A nanobody against a RelE/StbE-family toxin: questions and answers on side-chain swaps

The target is a bacterial type II toxin-antitoxin system mRNA interferase toxin of the RelE/StbE family, possibly one domain of a longer protein. The binder is a nanobody, whose three loops, CDR1, CDR2 and CDR3, do most of the touching. Every structure and every verdict on binding here is a computer prediction, and no experiment stands behind any of them.

Target sequence: MKSVHTRQFKKLFDRLPPHIQEIARRKFELFQTNPYHPSFHRRIIQSTAHLPYPHHEFRITREYRATCFMDGDIHVWVFIGSHATFDQTY
Starting binder sequence: QVQLQESGGGLVQAGGSLRLSCATSTHTSRLFTMAWFRQAPGKEREFVAVLLAINDRTDYANSVKNRFTISRDNAKNTVYLQMNSLKPEDTAVYYCAADYFNLEVRKADDYDNWGQGTQVTVSS

Co-folded model of the target and the binder:
Amino acid sequence: MKSVHTRQFKKLFDRLPPHIQEIARRKFELFQTNPYHPSFHRRIIQSTAHLPYPHHEFRITREYRATCFMDGDIHVWVFIGSHATFDQTY
Amino acid sequence: QVQLQESGGGLVQAGGSLRLSCATSTHTSRLFTMAWFRQAPGKEREFVAVLLAINDRTDYANSVKNRFTISRDNAKNTVYLQMNSLKPEDTAVYYCAADYFNLEVRKADDYDNWGQGTQVTVSS
Repeated sequence: MKSVHTRQFKKLFDRLPPHIQEIARRKFELFQTNPYHPSFHRRIIQSTAHLPYPHHEFRITREYRATCFMDGDIHVWVFIGSHATFDQTY
Repeated sequence: QVQLQESGGGLVQAGGSLRLSCATSTHTSRLFTMAWFRQAPGKEREFVAVLLAINDRTDYANSVKNRFTISRDNAKNTVYLQMNSLKPEDTAVYYCAADYFNLEVRKADDYDNWGQGTQVTVSS
């Protein structure tokens, strides 16, 4: 499964608590084998649903989310952070 | 990598209007954040306006509110800055900036993609 990330995503990832970084890495390994695994609770973010390139929300933990949009079959990862920051952004 | 090209700058009398354009190399609907900054000689780039793809939310620097309007035309892959009631203080090089996502949308350092700038000069 093809994935790329933005510089902003990397900056946000680097700001995560170390234990959340480790969990996120494991979740992205699972993503490589099954990008639709139920544990992601993958959903289109409703505030972006009308756009030609909607953003998709993925659960990393109860308190942390990651988001991407699709460029063809490529997931372009753009955000990772707390649920509170997610709510303020989307 | 997004390539940005500004146009539409020039010399204008105070009280006049200009519209700046920023052509993008990617479809503007893929860009989450599109912004204009400006820089006068010897000063840092300052925030002017931002448009967020989510519900087309906009935000403006206080100095330009109600005079400037940011917009986009996705069919033309172009972002615009309509500048009305121009003042000599608006004289600067204007830069278009954009990214797929920005958290600190008013901070120039948060943007990876920039145009080369277009000069706007407002005479008294």

Residues are numbered sequentially along each chain as shown. In the starting model, CDR1 of the binder lies over a target loop: Ser29 rests on target Pro52 and Tyr53, Arg30 bonds to Tyr53 and forms a salt bridge with Asp71, and Phe32 touches His55 and Tyr90. From CDR2, Ile54 meets target Ser47 and Tyr90. CDR3 supplies Tyr100 against Thr6 and Phe69, Phe101 against Val78, Phe79, Thr89 and Tyr90, and Leu103 against Thr85. Two CDR3 acids face target bases: Asp110 pairs with Lys11, and Asp112 lies against Arg7. This is the first working design. Each variant below is compared with the working design of the moment, which changes only when a variant is predicted to beat it.

Q: Estimate whether p.Arg30Gly together with p.Asp110Glu improves, impairs or maintains binding.
A: Likely impairs, with a large predicted loss, so the working design stands. Arg30 in CDR1 holds target Tyr53 and Asp71, while Asp110 in CDR3 pairs with Lys11. Glycine has no side chain to replace arginine's charge, which may be part of the trouble. Glutamate keeps the acid but is longer. The model finds no trustworthy placement for the variant, so its new contacts can't be read.

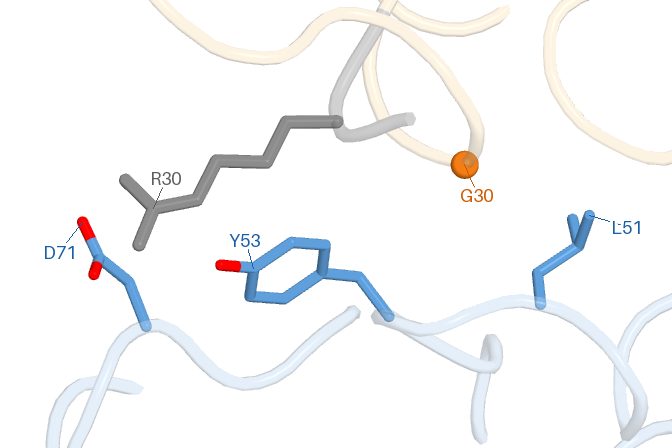
Close-up of p.Arg30Gly, with the variant laid onto the earlier design's pose; the old side chain is gray, the new one orange, and target Leu51, Tyr53 and Asp71 are blue. These views use one predicted model apiece and draw its polar contacts as dashes; some don't hold up in repeat predictions, and the text doesn't count them.

Q: My supervisor asked me to check this one, so I would be grateful for your help: is the version with p.Ser29Phe, p.Arg30Gly and p.Asp110Glu a better binder than the working design?
A: No, it is predicted to be a far poorer binder, and none of its swaps is kept. Ser29 is a small CDR1 residue lying on target Pro52 and Tyr53. Phenylalanine offers those residues a larger, aromatic surface, but adding it to the previous pair brings no predicted rescue. Again the placement is too uncertain to show which swap matters.

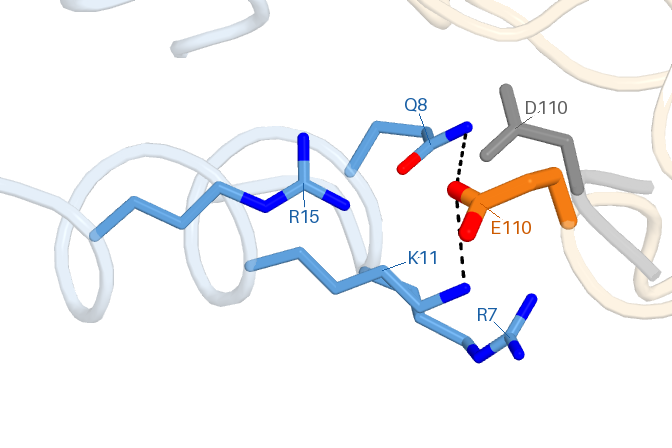
Close-up of p.Asp110Glu, with target Arg7, Gln8, Lys11 and Arg15 drawn.

Q: Can you tell me, please, whether binding to the target gets worse or better with p.Leu31Asn and p.Asn55Lys?
A: Better, most likely, and by a wide predicted margin; both swaps enter the working design. Neither old residue holds a steady target contact. Asn31, in CDR1, now lies against target Leu51 and Tyr53, and its side chain bonds to the backbone of Tyr53. Lys55, in CDR2, bonds to the backbone of Gln88. The binder also shifts: His27 reaches Asp71 and Thr28 meets Tyr53, while Arg30 gives up Tyr53. Polar side chains probably suit these spots, though the two swaps are not separated.

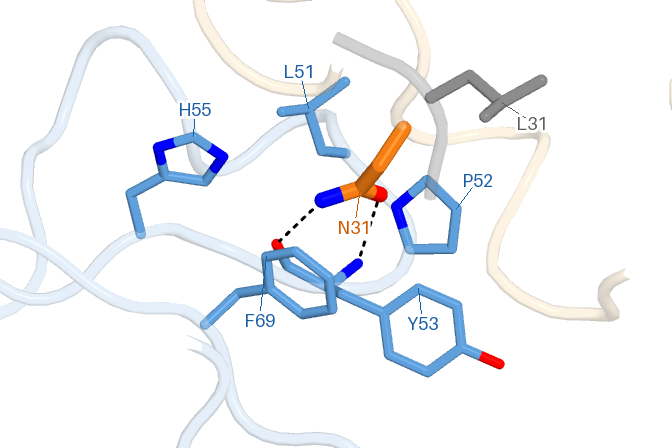
Close-up of p.Leu31Asn, with target Leu51, Pro52, Tyr53, His55 and Phe69 drawn.

Q: I'd be much obliged if you could tell me whether p.Arg30Gly, p.Ala53Pro and p.Phe101Ile improve the affinity of this binder for the target.
A: No, predicted affinity drops steeply, and the working design is unchanged. After the shift, Arg30 rests only on target Pro52. Ala53, in CDR2, bonds through its backbone to His50, and Phe101 fills a greasy patch formed by Leu12, Val78, Phe79, Thr89 and Tyr90. Proline is bulkier than alanine and isoleucine smaller than phenylalanine, but with no reliable placement the blame can't be assigned.

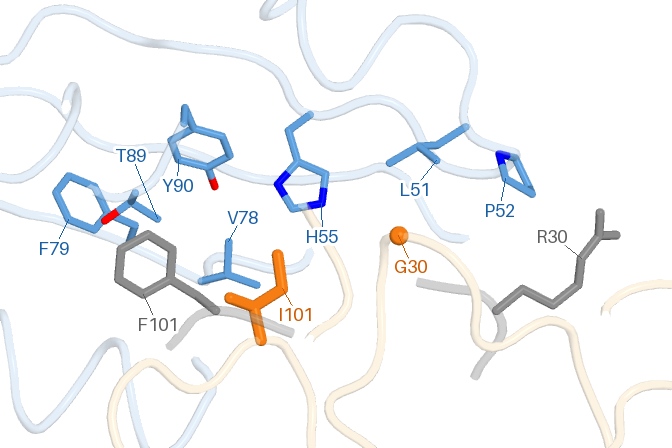
Close-up of p.Phe101Ile and p.Arg30Gly, with target Leu51, Pro52, His55, Val78, Phe79, Thr89 and Tyr90 drawn.

Q: Explain what p.Asn31Val and p.Lys55Arg do to the binding of the binder.
A: They are predicted to impair it badly, so Asn31 and Lys55 stay. Val31 has no steady contact, where Asn31 held target Leu51 and Tyr53. Arg55 comes only marginally near Ser47 and Tyr90, and the bond to the backbone of Gln88 is gone. His27 and Thr28 also lose their partners, although Asp112 gains a salt bridge with Arg7. Valine's nonpolar side chain can't replace asparagine's hydrogen bond, a likely part of the loss.

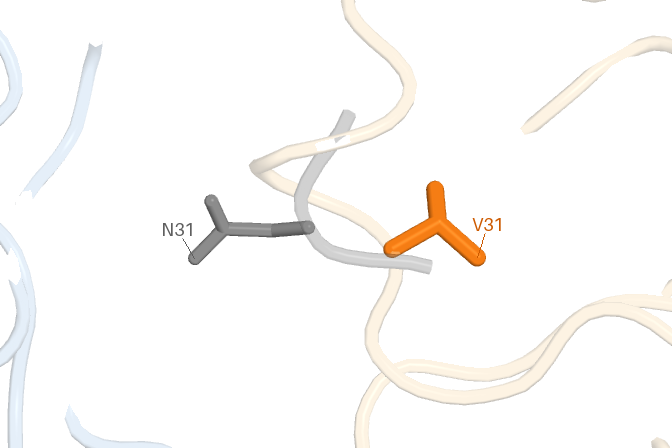
Close-up of p.Asn31Val, with the old binder laid onto the new pose; no target residue is close enough to be drawn.

Q: Estimate whether p.Phe101Ile with p.Asp112Glu improves, impairs or maintains binding.
A: Likely maintains: the prediction is about level, and the working design keeps Phe101 and Asp112. Ile101 gives up target Leu12 but stays on Val78, Phe79, Thr89 and Tyr90, and its backbone bonds to Gln8. Glu112 keeps the salt bridge with Lys11 while leaving Arg7. Leu103 regains Thr85. Both swaps preserve the character of the side chain, greasy in one case and acidic in the other, which fits the even result.

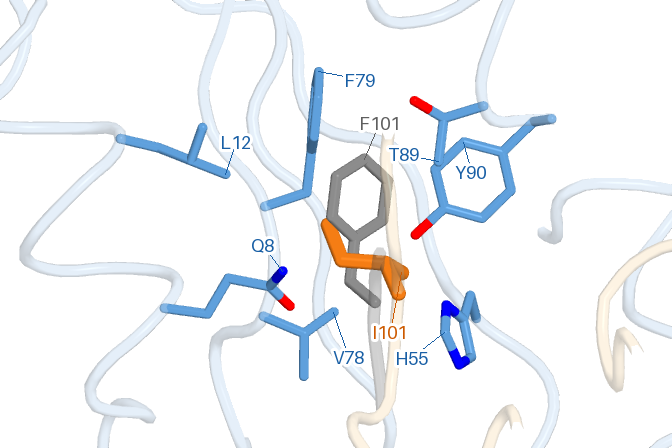
Close-up of p.Phe101Ile, with target Gln8, Leu12, His55, Val78, Phe79, Thr89 and Tyr90 drawn.

Q: Here is another to check for my supervisor: is the version with p.Ala53Ser, p.Tyr100Phe and p.Asp110Ile a better binder than the working design?
A: No, it is predicted to be a far poorer one, and all three swaps are dropped. Ser53 loses the backbone bond to target His50. Phe100 keeps Phe69 but leaves Thr6 and Val78. Ile110 lies on Lys11, whereas Asp110 had a backbone bond to Gln8. His27 also lets go of Asp71. New contacts from Lys55, Leu103 and Glu104 evidently don't compensate. Phenylalanine lacks tyrosine's polar hydroxyl, which may matter, but the trio can't be untangled.

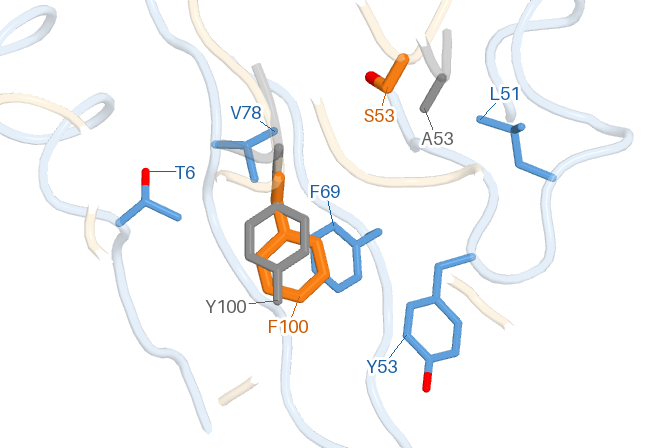
Close-up of p.Tyr100Phe and p.Ala53Ser, with target Thr6, Leu51, Tyr53, Phe69 and Val78 drawn.

Q: Does binding to the target get worse or better with p.Ile54Thr and p.Asn102Ser?
A: Worse, most likely, with a large predicted loss; Ile54 and Asn102 remain. Ile54, in CDR2, lies against target Thr48, His55 and Tyr90, while Asn102, in CDR3, only grazes Gln8 and Thr89. Threonine is more polar than isoleucine and offers less greasy surface, so position 54 is the likelier source of harm. That is only an inference, since the variant has no dependable placement.

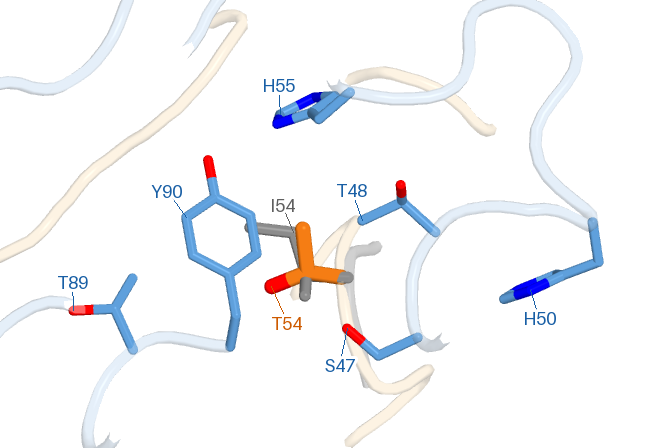
Close-up of p.Ile54Thr, with target Ser47, Thr48, His50, His55, Thr89 and Tyr90 drawn.

Q: I'd be glad to know whether p.Tyr100Asp, p.Phe101Leu and p.Asn102Arg improve the affinity of this binder for the target.
A: No, predicted affinity falls sharply, and the working design keeps its CDR3. Tyr100 covers target Thr6, Phe69 and Val78, beside the patch filled by Phe101. Aspartate puts a small charged group where an aromatic ring was, a poor match for Phe69 and Val78. Leucine stays greasy and arginine adds positive charge, but no firm placement emerges to divide the loss among the three.

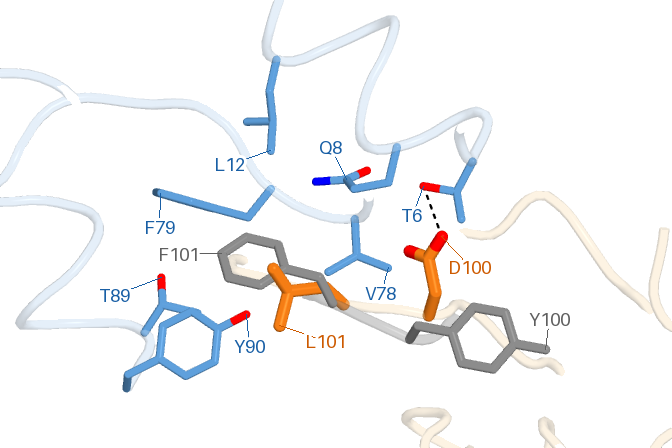
Close-up of p.Phe101Leu and p.Tyr100Asp, with target Thr6, Gln8, Leu12, Val78, Phe79, Thr89 and Tyr90 drawn.

Q: Explain what p.Arg30Gly and p.Asp56Thr do to the binding of the binder.
A: They are predicted to enhance it, plainly though not hugely, and both join the working design. Arg30 gives up its place on target Pro52, leaving Gly30 just within reach of Leu51 and Pro52. In CDR2, Asp56 lay against His50; Thr56 hydrogen-bonds to it. Lys55 also settles on Tyr90. An uncharged polar side chain seems to suit His50, but the pair was not split.

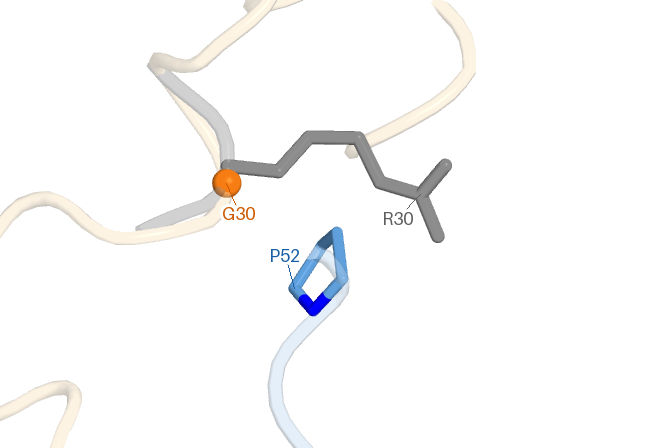
Close-up of p.Arg30Gly, with target Pro52 drawn.

Q: Estimate whether p.Phe32Leu, p.Phe101Ile and p.Asp112Gln improve, impair or maintain binding.
A: Likely improve, by a plain predicted step, so all three are carried forward. Position 32 has no steady contact before or after. Ile101 again trades target Leu12 for a backbone bond to Gln8 and keeps the rest of its patch. Gln112 stays on Arg7 and bonds to Gln8 with its side chain, giving up the salt bridge with Lys11. Ile54 gains a backbone bond to His50, and Leu103 meets Thr85. A neutral polar side chain apparently serves at 112, though no swap is isolated.

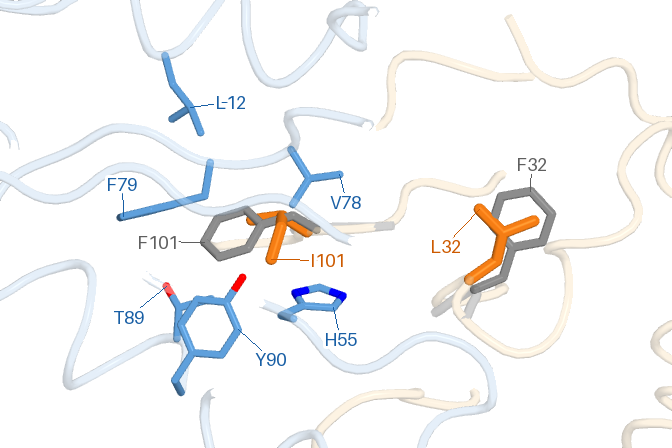
Close-up of p.Phe101Ile and p.Phe32Leu, with target Leu12, His55, Val78, Phe79, Thr89 and Tyr90 drawn.

Q: My supervisor would also like to know: is the version with p.Ala53Asp and p.Tyr100Ser a better binder than the working design?
A: No, it is predicted to be a much poorer binder, and Ala53 and Tyr100 stay. Ala53 offers its backbone to target His50, and aspartate adds a charge there. Tyr100 covers Thr6, Phe69 and Val78; serine is too small to cover as much. Either change could hurt, and the uncertain placement doesn't say which does.

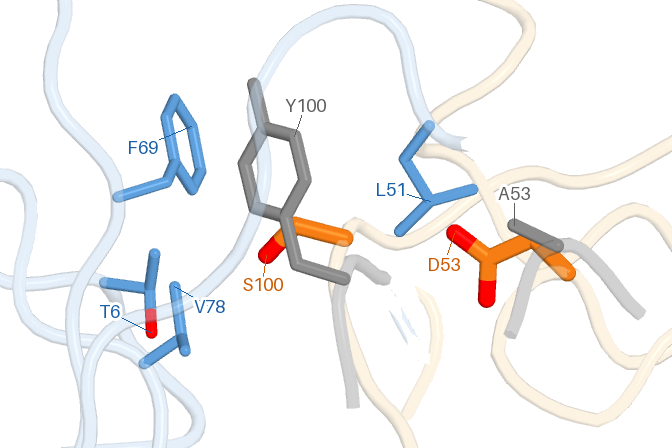
Close-up of p.Tyr100Ser and p.Ala53Asp, with target Thr6, Leu51, Phe69 and Val78 drawn.

Q: With p.Asn31His and p.Ile54Pro, does binding get worse or better?
A: Worse, most likely, and by a lot; neither swap is adopted. His31 looks good by itself: it keeps the bond to the backbone of target Tyr53 and adds Pro52, Phe69 and a bond to His55. Pro54, however, retains only Tyr90, losing Thr48 and the backbone bond to His50. Ala53 loses its bond to His50 too. The CDR2 losses may outweigh the CDR1 gains, but the contacts don't settle it.

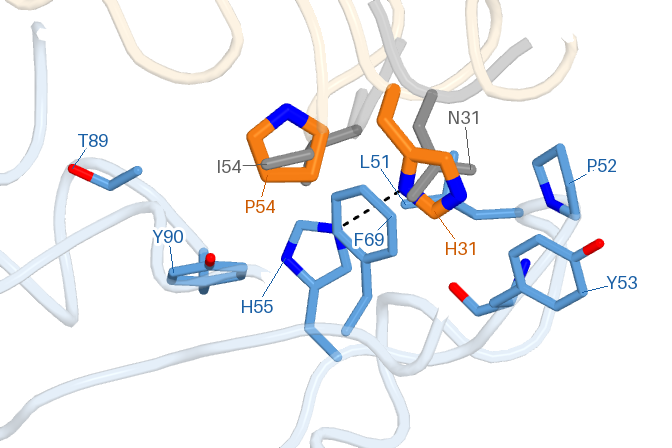
Close-up of p.Asn31His and p.Ile54Pro, with target Leu51, Pro52, Tyr53, His55, Phe69, Thr89 and Tyr90 drawn.

Q: Would p.Asn31Ile and p.Asp99Trp improve the affinity of this binder for the target?
A: No, predicted affinity drops heavily, and the working design is kept. Ile31 has no steady contact, so target Leu51 and Tyr53 lose their partner. Trp99, in CDR3, does better than Asp99, which only grazed Gln8: it lies on Gln8 and bonds to it. Yet Thr28 leaves Tyr53 and Phe69, and Ala53 leaves His50. Isoleucine can't supply asparagine's side-chain hydrogen bond, a probable contributor.

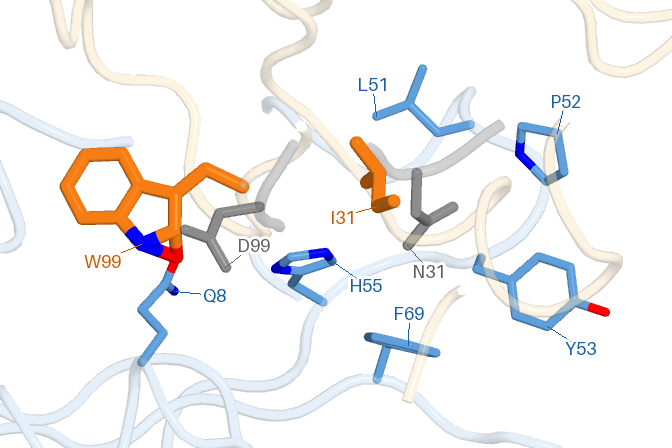
Close-up of p.Asn31Ile and p.Asp99Trp, with target Gln8, Leu51, Pro52, Tyr53, His55 and Phe69 drawn.

Q: Explain what p.Asn31Leu and p.Lys107Arg do to the binding of the binder.
A: They are predicted to impair it severely, so both are refused. Position 107, in CDR3, has no steady contact with either residue, which turns attention to 31. Leu31 still covers target Leu51 and Tyr53 and even adds Phe69, but the bond to the backbone of Tyr53 is gone, as are the backbone bonds from Ala53 and Ile54 to His50. Greasy contact alone seems not to replace the polar one.

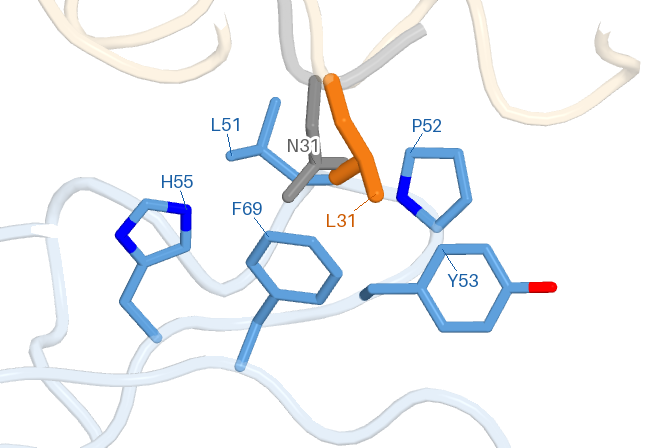
Close-up of p.Asn31Leu, with target Leu51, Pro52, Tyr53, His55 and Phe69 drawn.

Q: Estimate whether p.Asn31Phe with p.Ala53Ser improves, impairs or maintains binding.
A: Likely impairs, again with a large predicted loss, and the working design holds. Phe31 and Ser53 both lack steady contacts, so target Tyr53 and His50 each lose a bond. His27 and Thr28 also drop theirs. Leu32 reaches His55 and Asp110 pairs with Lys11, without making up the difference. Phenylalanine is larger and nonpolar, a likely poor substitute for asparagine here.

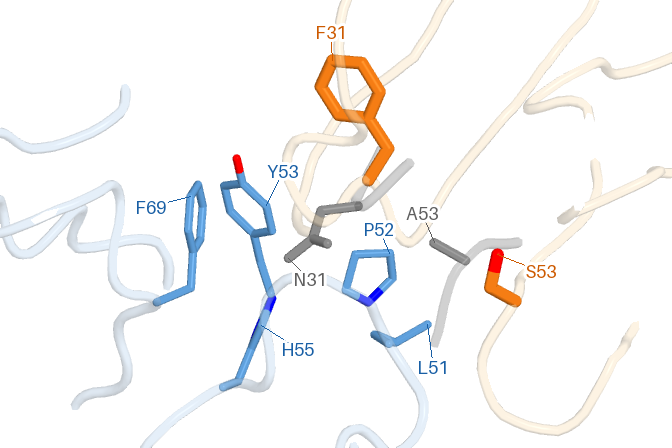
Close-up of p.Asn31Phe and p.Ala53Ser, with target Leu51, Pro52, Tyr53, His55 and Phe69 drawn.

The best design overall is therefore the one reached with p.Phe32Leu, p.Phe101Ile and p.Asp112Gln, added to p.Leu31Asn, p.Asn55Lys, p.Arg30Gly and p.Asp56Thr. It is predicted to bind far better than the start.

Best binder sequence: QVQLQESGGGLVQAGGSLRLSCATSTHTSGNLTMAWFRQAPGKEREFVAVLLAIKTRTDYANSVKNRFTISRDNAKNTVYLQMNSLKPEDTAVYYCAADYINLEVRKADDYQNWGQGTQVTVSS

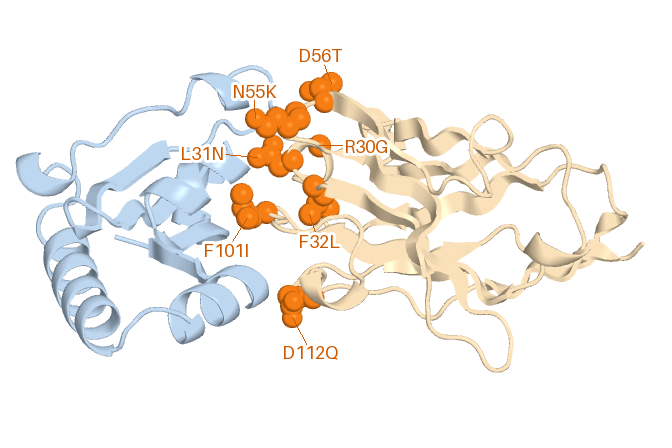
The whole final complex, with the target pale blue, the binder pale orange, and the side chains that differ from the start shown as orange spheres.

What does this target want from a binder? At position 31, the predictions favor asparagine, small and polar, against target Leu51 and Tyr53. Valine, isoleucine, leucine and phenylalanine all lose its hydrogen bond and fare far worse; histidine keeps the bond yet also fails, alongside a proline at 54. Every one of these had a companion swap, so the lesson is strong but not proven. Nearby, His27 at Asp71 and Thr28 at Tyr53 and Phe69 seem worth preserving.

In CDR2, the predictions favor leaving Ala53 small, since proline, serine and aspartate all appear only in poor variants, and keeping a greasy isoleucine at 54 against Thr48 and Tyr90. Threonine at 56 suits His50. Lysine at 55 arrives with a large gain, and arginine there with a large loss, but position 31 changes both times.

In CDR3, they favor an aromatic, hydroxyl-bearing tyrosine at 100 for Thr6, Phe69 and Val78; phenylalanine, aspartate and serine all come with heavy losses. Position 101 wants a greasy side chain for Val78, Phe79, Thr89 and Tyr90, and isoleucine can serve as well as phenylalanine. At 112, near Arg7, Gln8 and Lys11, glutamine appears in a better variant and glutamate in a level one. Glycine at 30 fails in some company and succeeds in other, so it is best judged together with its neighbors. Above all, the predictions advise against trading the polar contact at 31 for grease, or the aromatic cover at 100 for something small or charged.